Binder design against a DUF2653 family protein

The target is a DUF2653 family protein from Alicyclobacillus.

Target sequence: MQLHFSEQDVIDACCVYVANHHGGRPEDARVELWYDDGRGFGAYAQAGWRRVQLTEQQIVDAVAEYLAQYHNFNPYELDIHLQFPDESRIEAYIVRRDPVV

Starting minibinder: GRPLTGGERRELEKALAFRLPRAERWRQKHEEADREFRAAKAAGEGTAFLREQRDVTRMFHQDFRAIASRIERRLA

In silico complex, binder last:
């Protein structure tokens, strides 16, 4: 399986992640994704009055948890690849790993 | 049922405003995936990958739509 997440889909996953880990509702979260040549991918997030930063790994975790929460995917079977094509929008591609015996 | 307070109504309206555009976005993704699935099936090509994409996009749409419908009923 290969699935594409637009920038808004990645933002949505981060909103749910912030709500699950820091409290509140996804609709109250505000998330801004960024890319930096030296640091890679990251996000600034606001959940109510709380402000947090998400690392690249936390964004990957957010996408995995989003898929697991809604569709019973095993997150350990997923490879999630963040991309910044044409320096325009941050997107994700999700590929199911072959099982390791 | 019990009348909503003004605060409860505002919170439900915000929850609905979050979910309606997302239900629509995933509906559009599902329609595209379904078109690709049907085209491959009509061409006699392998469809397992496309079937999975169609099913996943449909499930996202249905989940957002179901939550939105529950909120709409409470606001009615």
């Amino acid at each position: 399986m290969q699935l594409h997440f637009s920038e808004q889909d990645v933002i949505d996953a981060c909103c749910v992640y912030v709500a699950n880990h820091h409290g509140g509702r996804p609709e109250d979260a505000r998330v801004e994704l960024w890319y930096d040549d030296g640091r890679g991918f990251g996000a600034y997030a606001q959940a109510g009055w709380r402000r947090v930063q998400l690392t690249e790994q936390q964004i990957v975790d957010a996408v995995a948890e989003y898929l697991a929460q809604y569709h019973n995917f095993n997150p350990y079977e997923l490879d999630i690849h963040l991309q910044f094509p044409d320096e325009s929008r941050i997107e994700a591609y999700i590929v199911r790993r072959d099982p390791v015996v | 049922g019990r009348p909503l307070t003004g605060g409860e109504r505002r919170e439900l309206e915000k929850a609905l405003a979050f979910r309606l555009p997302r239900a629509e976005r995933w509906r559009q993704k599902h329609e595209e995936a379904d078109r690709e699935f049907r085209a491959a099936k009509a061409a006699g090509e392998g469809t397992a990958f496309l079937r999975e994409q169609r099913d996943v996009t449909r499930m996202f749409h249905q989940d957002f739509r179901a939550i939105a419908s529950r909120i709409e009923r409470r606001l009615a």

All structures and binding outcomes here are computed predictions, not measurements.

Each trial alters the best binder so far, called the template. Binder A15 only grazes target E27. Is A15S tolerated without loss of predicted affinity? No, affinity is predicted to drop. The serine hydrogen-bonds to E27, but binder R19 loses its salt bridge to that residue, probably a poor exchange.

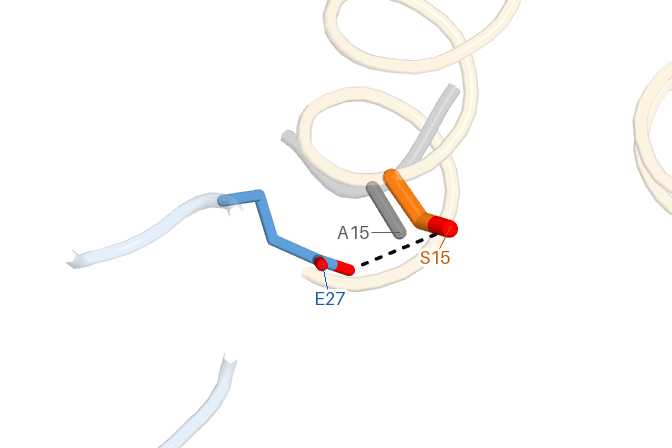
A15S beside target E27, with the old side chain gray, the new one orange and target residues blue. Dashes in these pictures mark polar contacts in a single prediction; the discussion ignores those that don't recur across predictions.

Binder K14 forms a salt bridge with target D28, F49 rests against target M1 and Q2, and D63 against target Y70. True or false: with K14A, F49E and D63N, predicted binding falls below the template's. True, far below. No reliable complex emerges, and this trial cannot separate the three replacements.

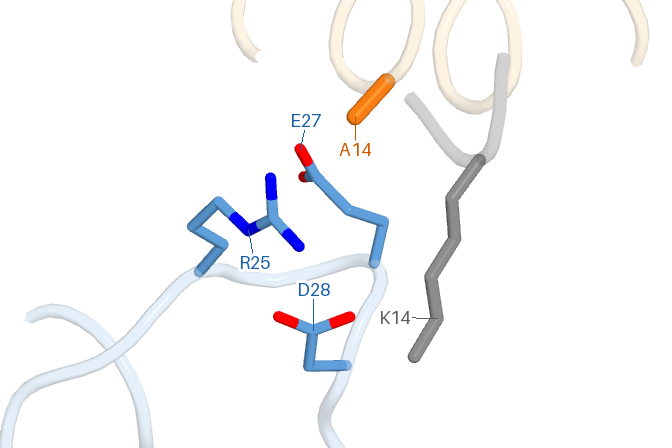
K14A with target R25, E27 and D28.

Binder K14 also leans on target E27, F18 on target P26 and E27, and F60 on target Y66, L67, Y70 and H71. Do K14V, F18L and F60V leave predicted binding better or worse? Much worse. The binder's placement becomes uncertain, perhaps because a salt bridge and two aromatic rings go at once.

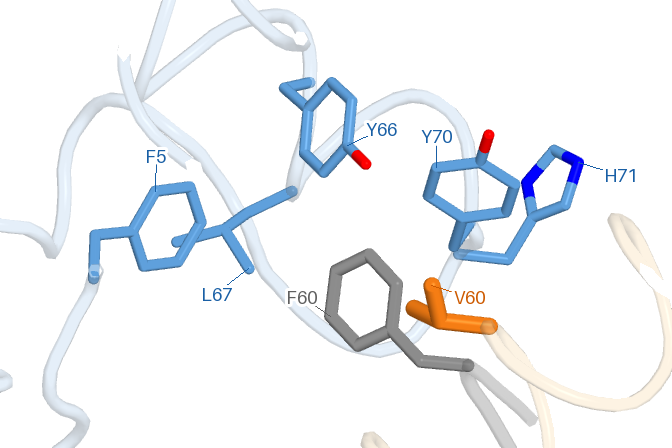
F60V with target Y66, L67, Y70 and H71.

Binder E11 pairs with target R25, F60 sits in its largely aromatic patch, and F64 brushes target Y66. Can the template take E11L, F60T and F64L without losing predicted affinity? No, predicted affinity falls. L11 still touches target R25 but forms no salt bridge, and L64 grazes Y66 and Y70. T60 reaches only H71, with a hydrogen bond, so lost nonpolar coverage may contribute.

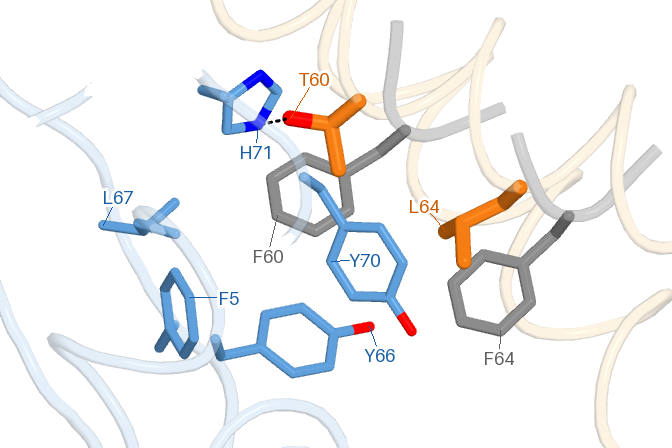
F60T and F64L with target Y66, L67, Y70 and H71.

Binder K29 forms a salt bridge with target D9, and M59 lies against target H71. True or false: with K29Y and M59V, the binder is expected to bind less well. True, far less well. No dependable arrangement is found. Tyrosine cannot supply lysine's charge and valine lacks methionine's reach, so either could matter.

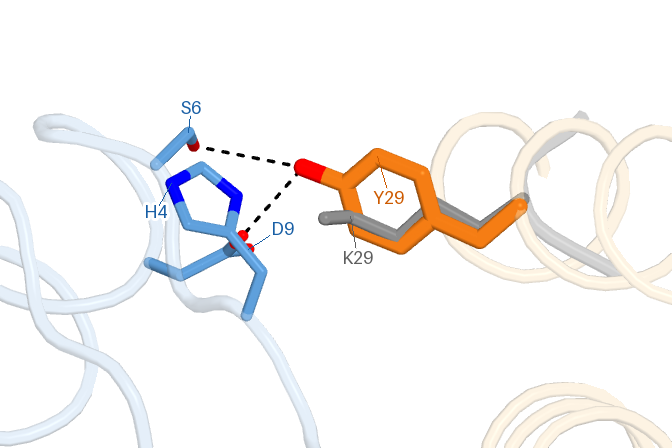
K29Y with target H4, S6 and D9.

Binder D63 rests on target Y70. Does D63N alone make modelled binding better or worse? Much worse, with no trustworthy complex. Asparagine is similar in size but uncharged, and the Y70 contact does not explain so large an effect.

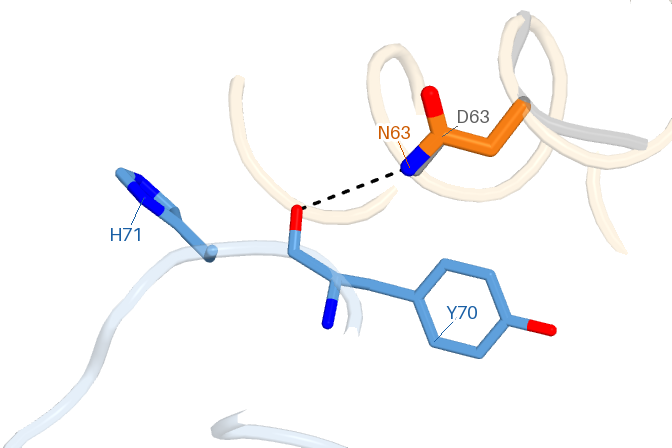
D63N with target Y70 and H71.

Binder K14 and R22 form salt bridges with target D28 and D12 respectively, while T57 skims target L3. Are K14H, R22Y and T57L tolerated without loss of predicted affinity? No, the predicted loss is large, and the binder finds no clear position. Two positive charges facing an acidic surface are removed, though no single cause is isolated.

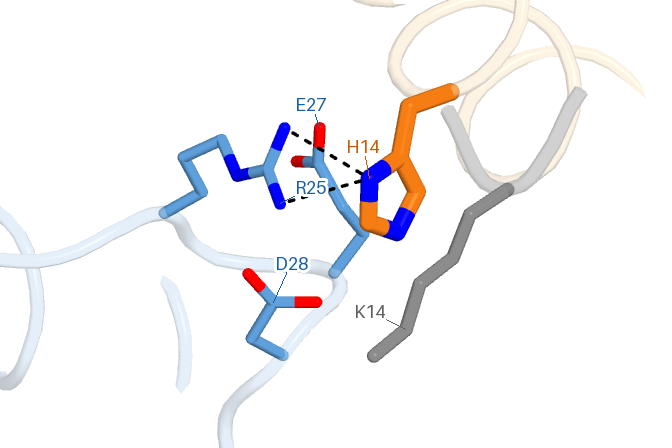
K14H with target R25, E27 and D28.

Binder A15 lies at the edge of target E27, and Q53 hydrogen-bonds to the backbone of target Q2. True or false: A15Y with Q53H weakens predicted binding. True, and greatly. The complex cannot be placed reliably. Tyrosine may crowd E27, or histidine may miss the backbone bond.

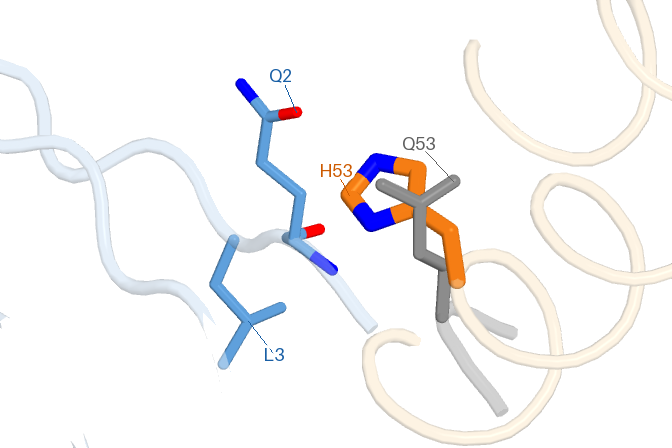
Q53H with target Q2 and L3.

Binder T57 lightly contacts target L3, and F60 spans target Y66, L67, Y70 and H71. Is the binder predicted to bind better or worse with T57K and F60M? Worse. K57 makes no lasting contact, and M60 keeps L67 and H71 but loses both tyrosines. Despite new contacts from binder M59 and D63, a flexible chain may fill this patch less well than a ring.

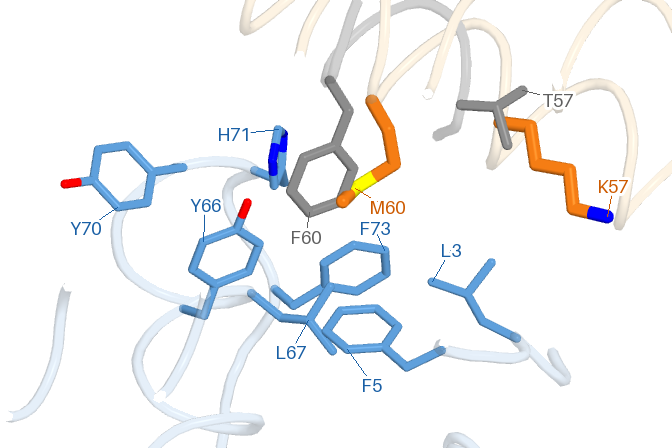
F60M and T57K with target L3, Y66, L67, Y70 and H71.

Binder R19 forms a salt bridge with target E27. Does predicted affinity survive R19T? No, it falls steeply, leaving no credible complex. A short, polar threonine probably offers nothing in exchange for the lost bridge.

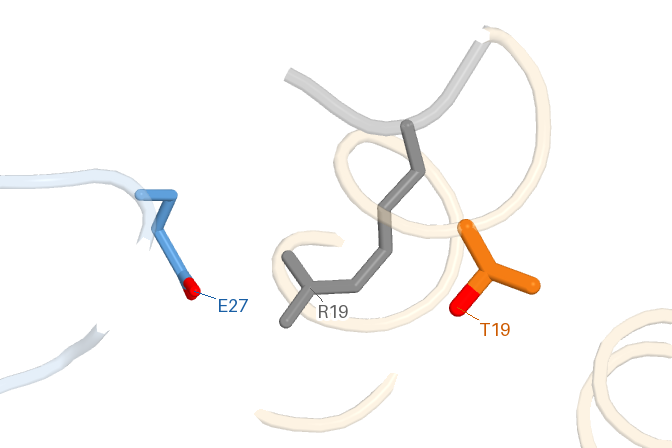
R19T with target E27.

Binder R22 lies against target D12 and pairs with its charge. True or false: with R22P, the binder is predicted to bind less well than the template. False; it is predicted to bind far better, and this becomes the template. The proline only grazes D12 and Y66, but binder F18 gains contact with target D12 and C15, and binder E52 hydrogen-bonds to the backbone of target M1. Proline may reshape the first helix or clear space, letting F18 settle in more fully.

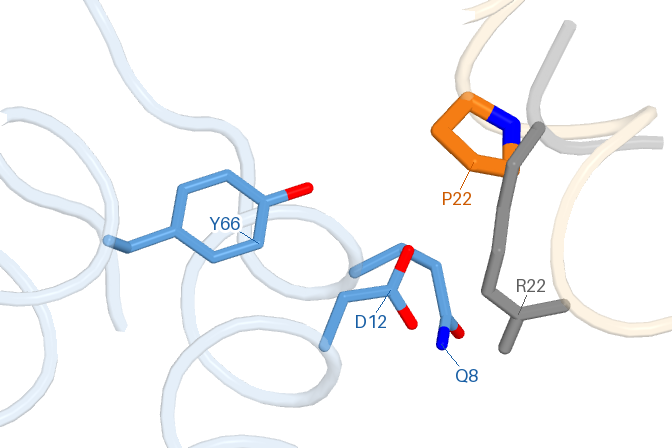
R22P with target Q8, D12 and Y66.

Binder F18 now covers target D12, C15, V16, P26 and E27, while Q53 bonds to the backbone of target Q2. Do F18M and Q53K leave computed binding better or worse? Much worse, with the binding geometry uncertain. Losing either the ring's broad surface or the glutamine's hydrogen bond could be responsible.

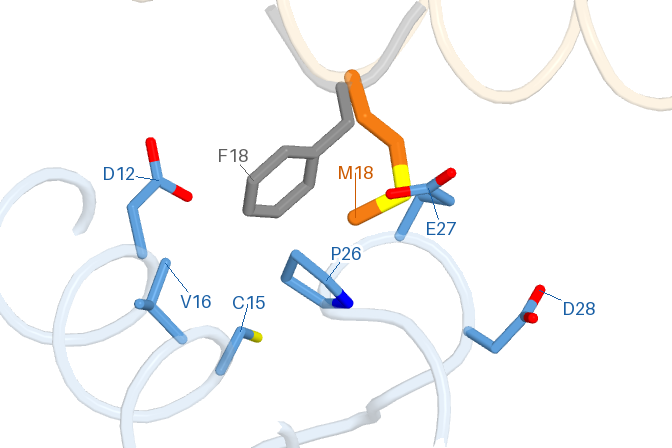
F18M overlaid on the template's pose, with target D12, C15, V16, P26 and E27.

Binder R19 still pairs with target E27, whereas I67 and S69 have no steady partners on the target. Are R19I, I67V and S69A tolerated without loss of predicted affinity? Yes, predicted affinity even improves, and all three enter the template. I19 lies against target Y70, and binder D63 and F64 engage target H71, while V67 and A69 stay out of contact. Isoleucine may offer the nonpolar packing that threonine could not, but the template has changed since then and the credit cannot be divided.

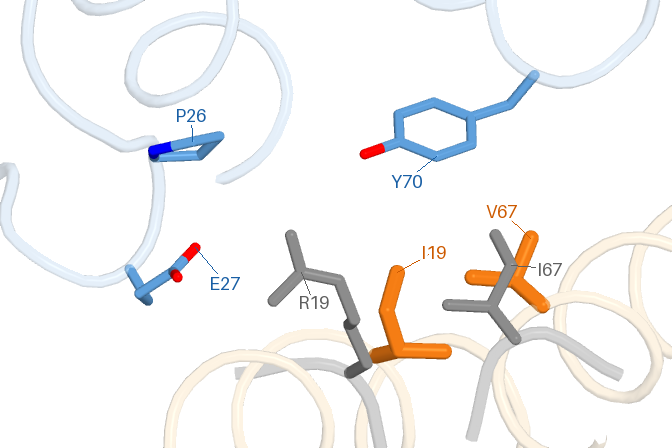
R19I and I67V with target P26, E27 and Y70.

Binder K14 retains its salt bridge to target D28. True or false: K14V alone lowers predicted affinity. True, by a wide margin. Valine touches target E27 but cannot pair with D28, and binder E11 stops packing against target R25. The charge seems important, which fits the earlier trials that put alanine, valine or histidine here.

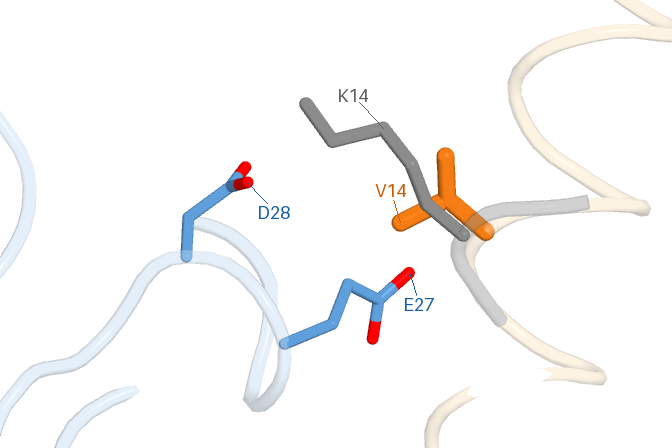
K14V with target E27 and D28.

Binder F18 covers the patch around target C15 and V16, K29 bonds to target D9 and the H4 backbone, and F60 contacts target L3, L67, H71 and F73. Is modelled binding better or worse with F18Y, K29E and F60W? Far worse, and no convincing complex forms. Glutamate may repel D9, and the larger rings may not fit, but these effects cannot be told apart.

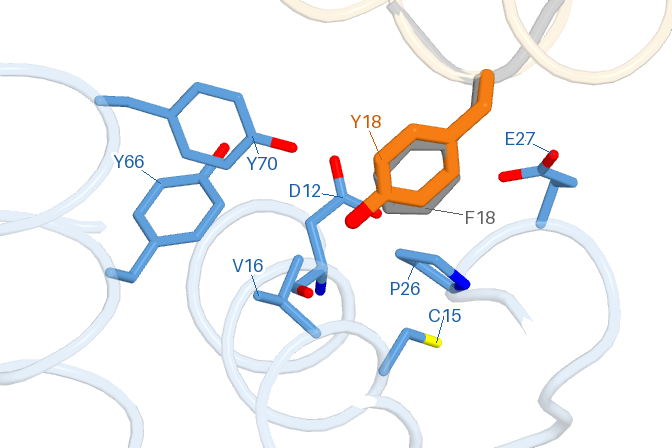
F18Y overlaid on the template's pose, with target D12, C15, V16, P26 and E27.

Binder E11 forms a salt bridge with target R25, and P21 has no regular target contact. Can E11R and P21S be made without losing predicted affinity? Yes, it even rises, and both join the template. R11 packs against target R25 despite their like charges, and S21 stays clear, so the contacts do not explain the gain. Arginine might suit the acidic target overall, or removing a proline next to P22 might ease the helix.

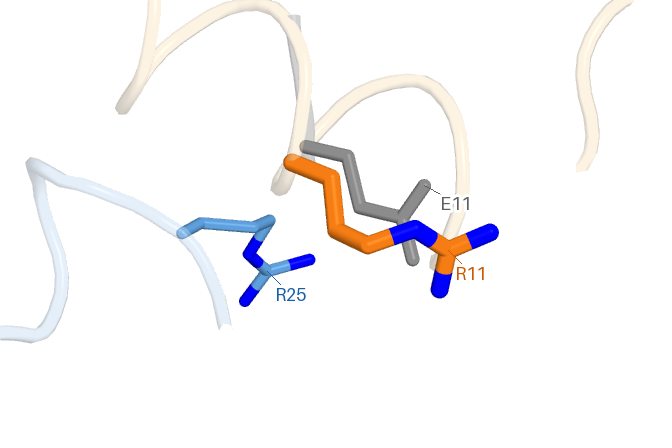
E11R with target R25.

Binder D63 now packs against and hydrogen-bonds to target H71. True or false: on this template, D63N reduces predicted binding. False; the prediction is about equal, and the template keeps D63. Asparagine preserves the H71 contacts and adds a hydrogen bond to the backbone of target Y70. The same replacement was very costly earlier, so its effect appears to depend on the surrounding interface.

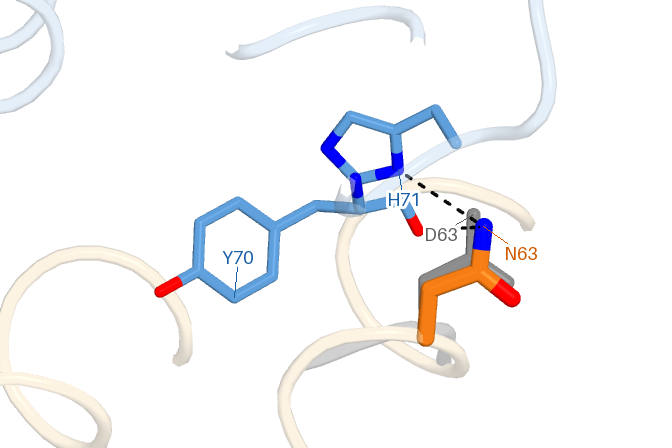
D63N with target Y70 and H71.

The best design carries E11R, R19I, P21S, R22P, I67V and S69A, and is predicted to bind far better than the starting binder.

Final sequence: GRPLTGGERRRLEKALAFILSPAERWRQKHEEADREFRAAKAAGEGTAFLREQRDVTRMFHQDFRAVAARIERRLA

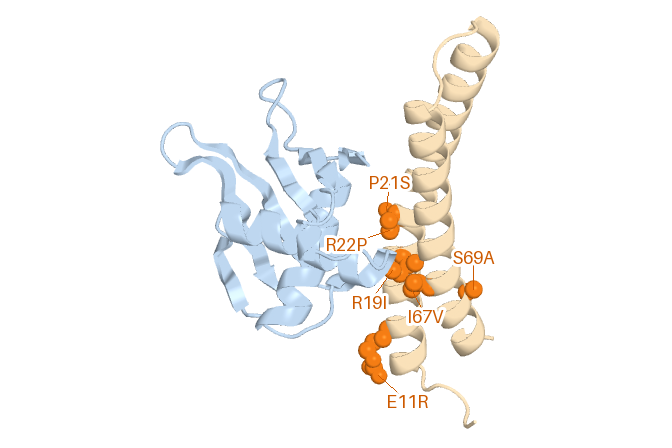
The final complex, with the target pale blue, the binder pale orange and the side chains that differ from the start as orange spheres.

The predictions favor a binder that combines positive charges with well-fitted nonpolar side chains. Binder K14 meets target D28, the best-supported charge pair, while binder R25 and K29 meet target D9 and, for R25, D12. Binder F18 covers the patch around target C15, V16 and P26, and F60 the patch around target L3, L67, H71 and F73. Glutamine at binder position 53 bonds to the target's Q2 backbone, and position 63 accepts aspartate or asparagine against target H71 in the final setting.

Not every salt bridge needs keeping. Proline at binder position 22 gives the largest predicted gain, and isoleucine at 19 and arginine at 11 belong to favored combinations. The predictions argue against removing the charge at 14, or placing small polar residues at 15 or 19. They also counsel caution in replacing F18, K29, Q53 or F60, although those were only altered alongside other positions.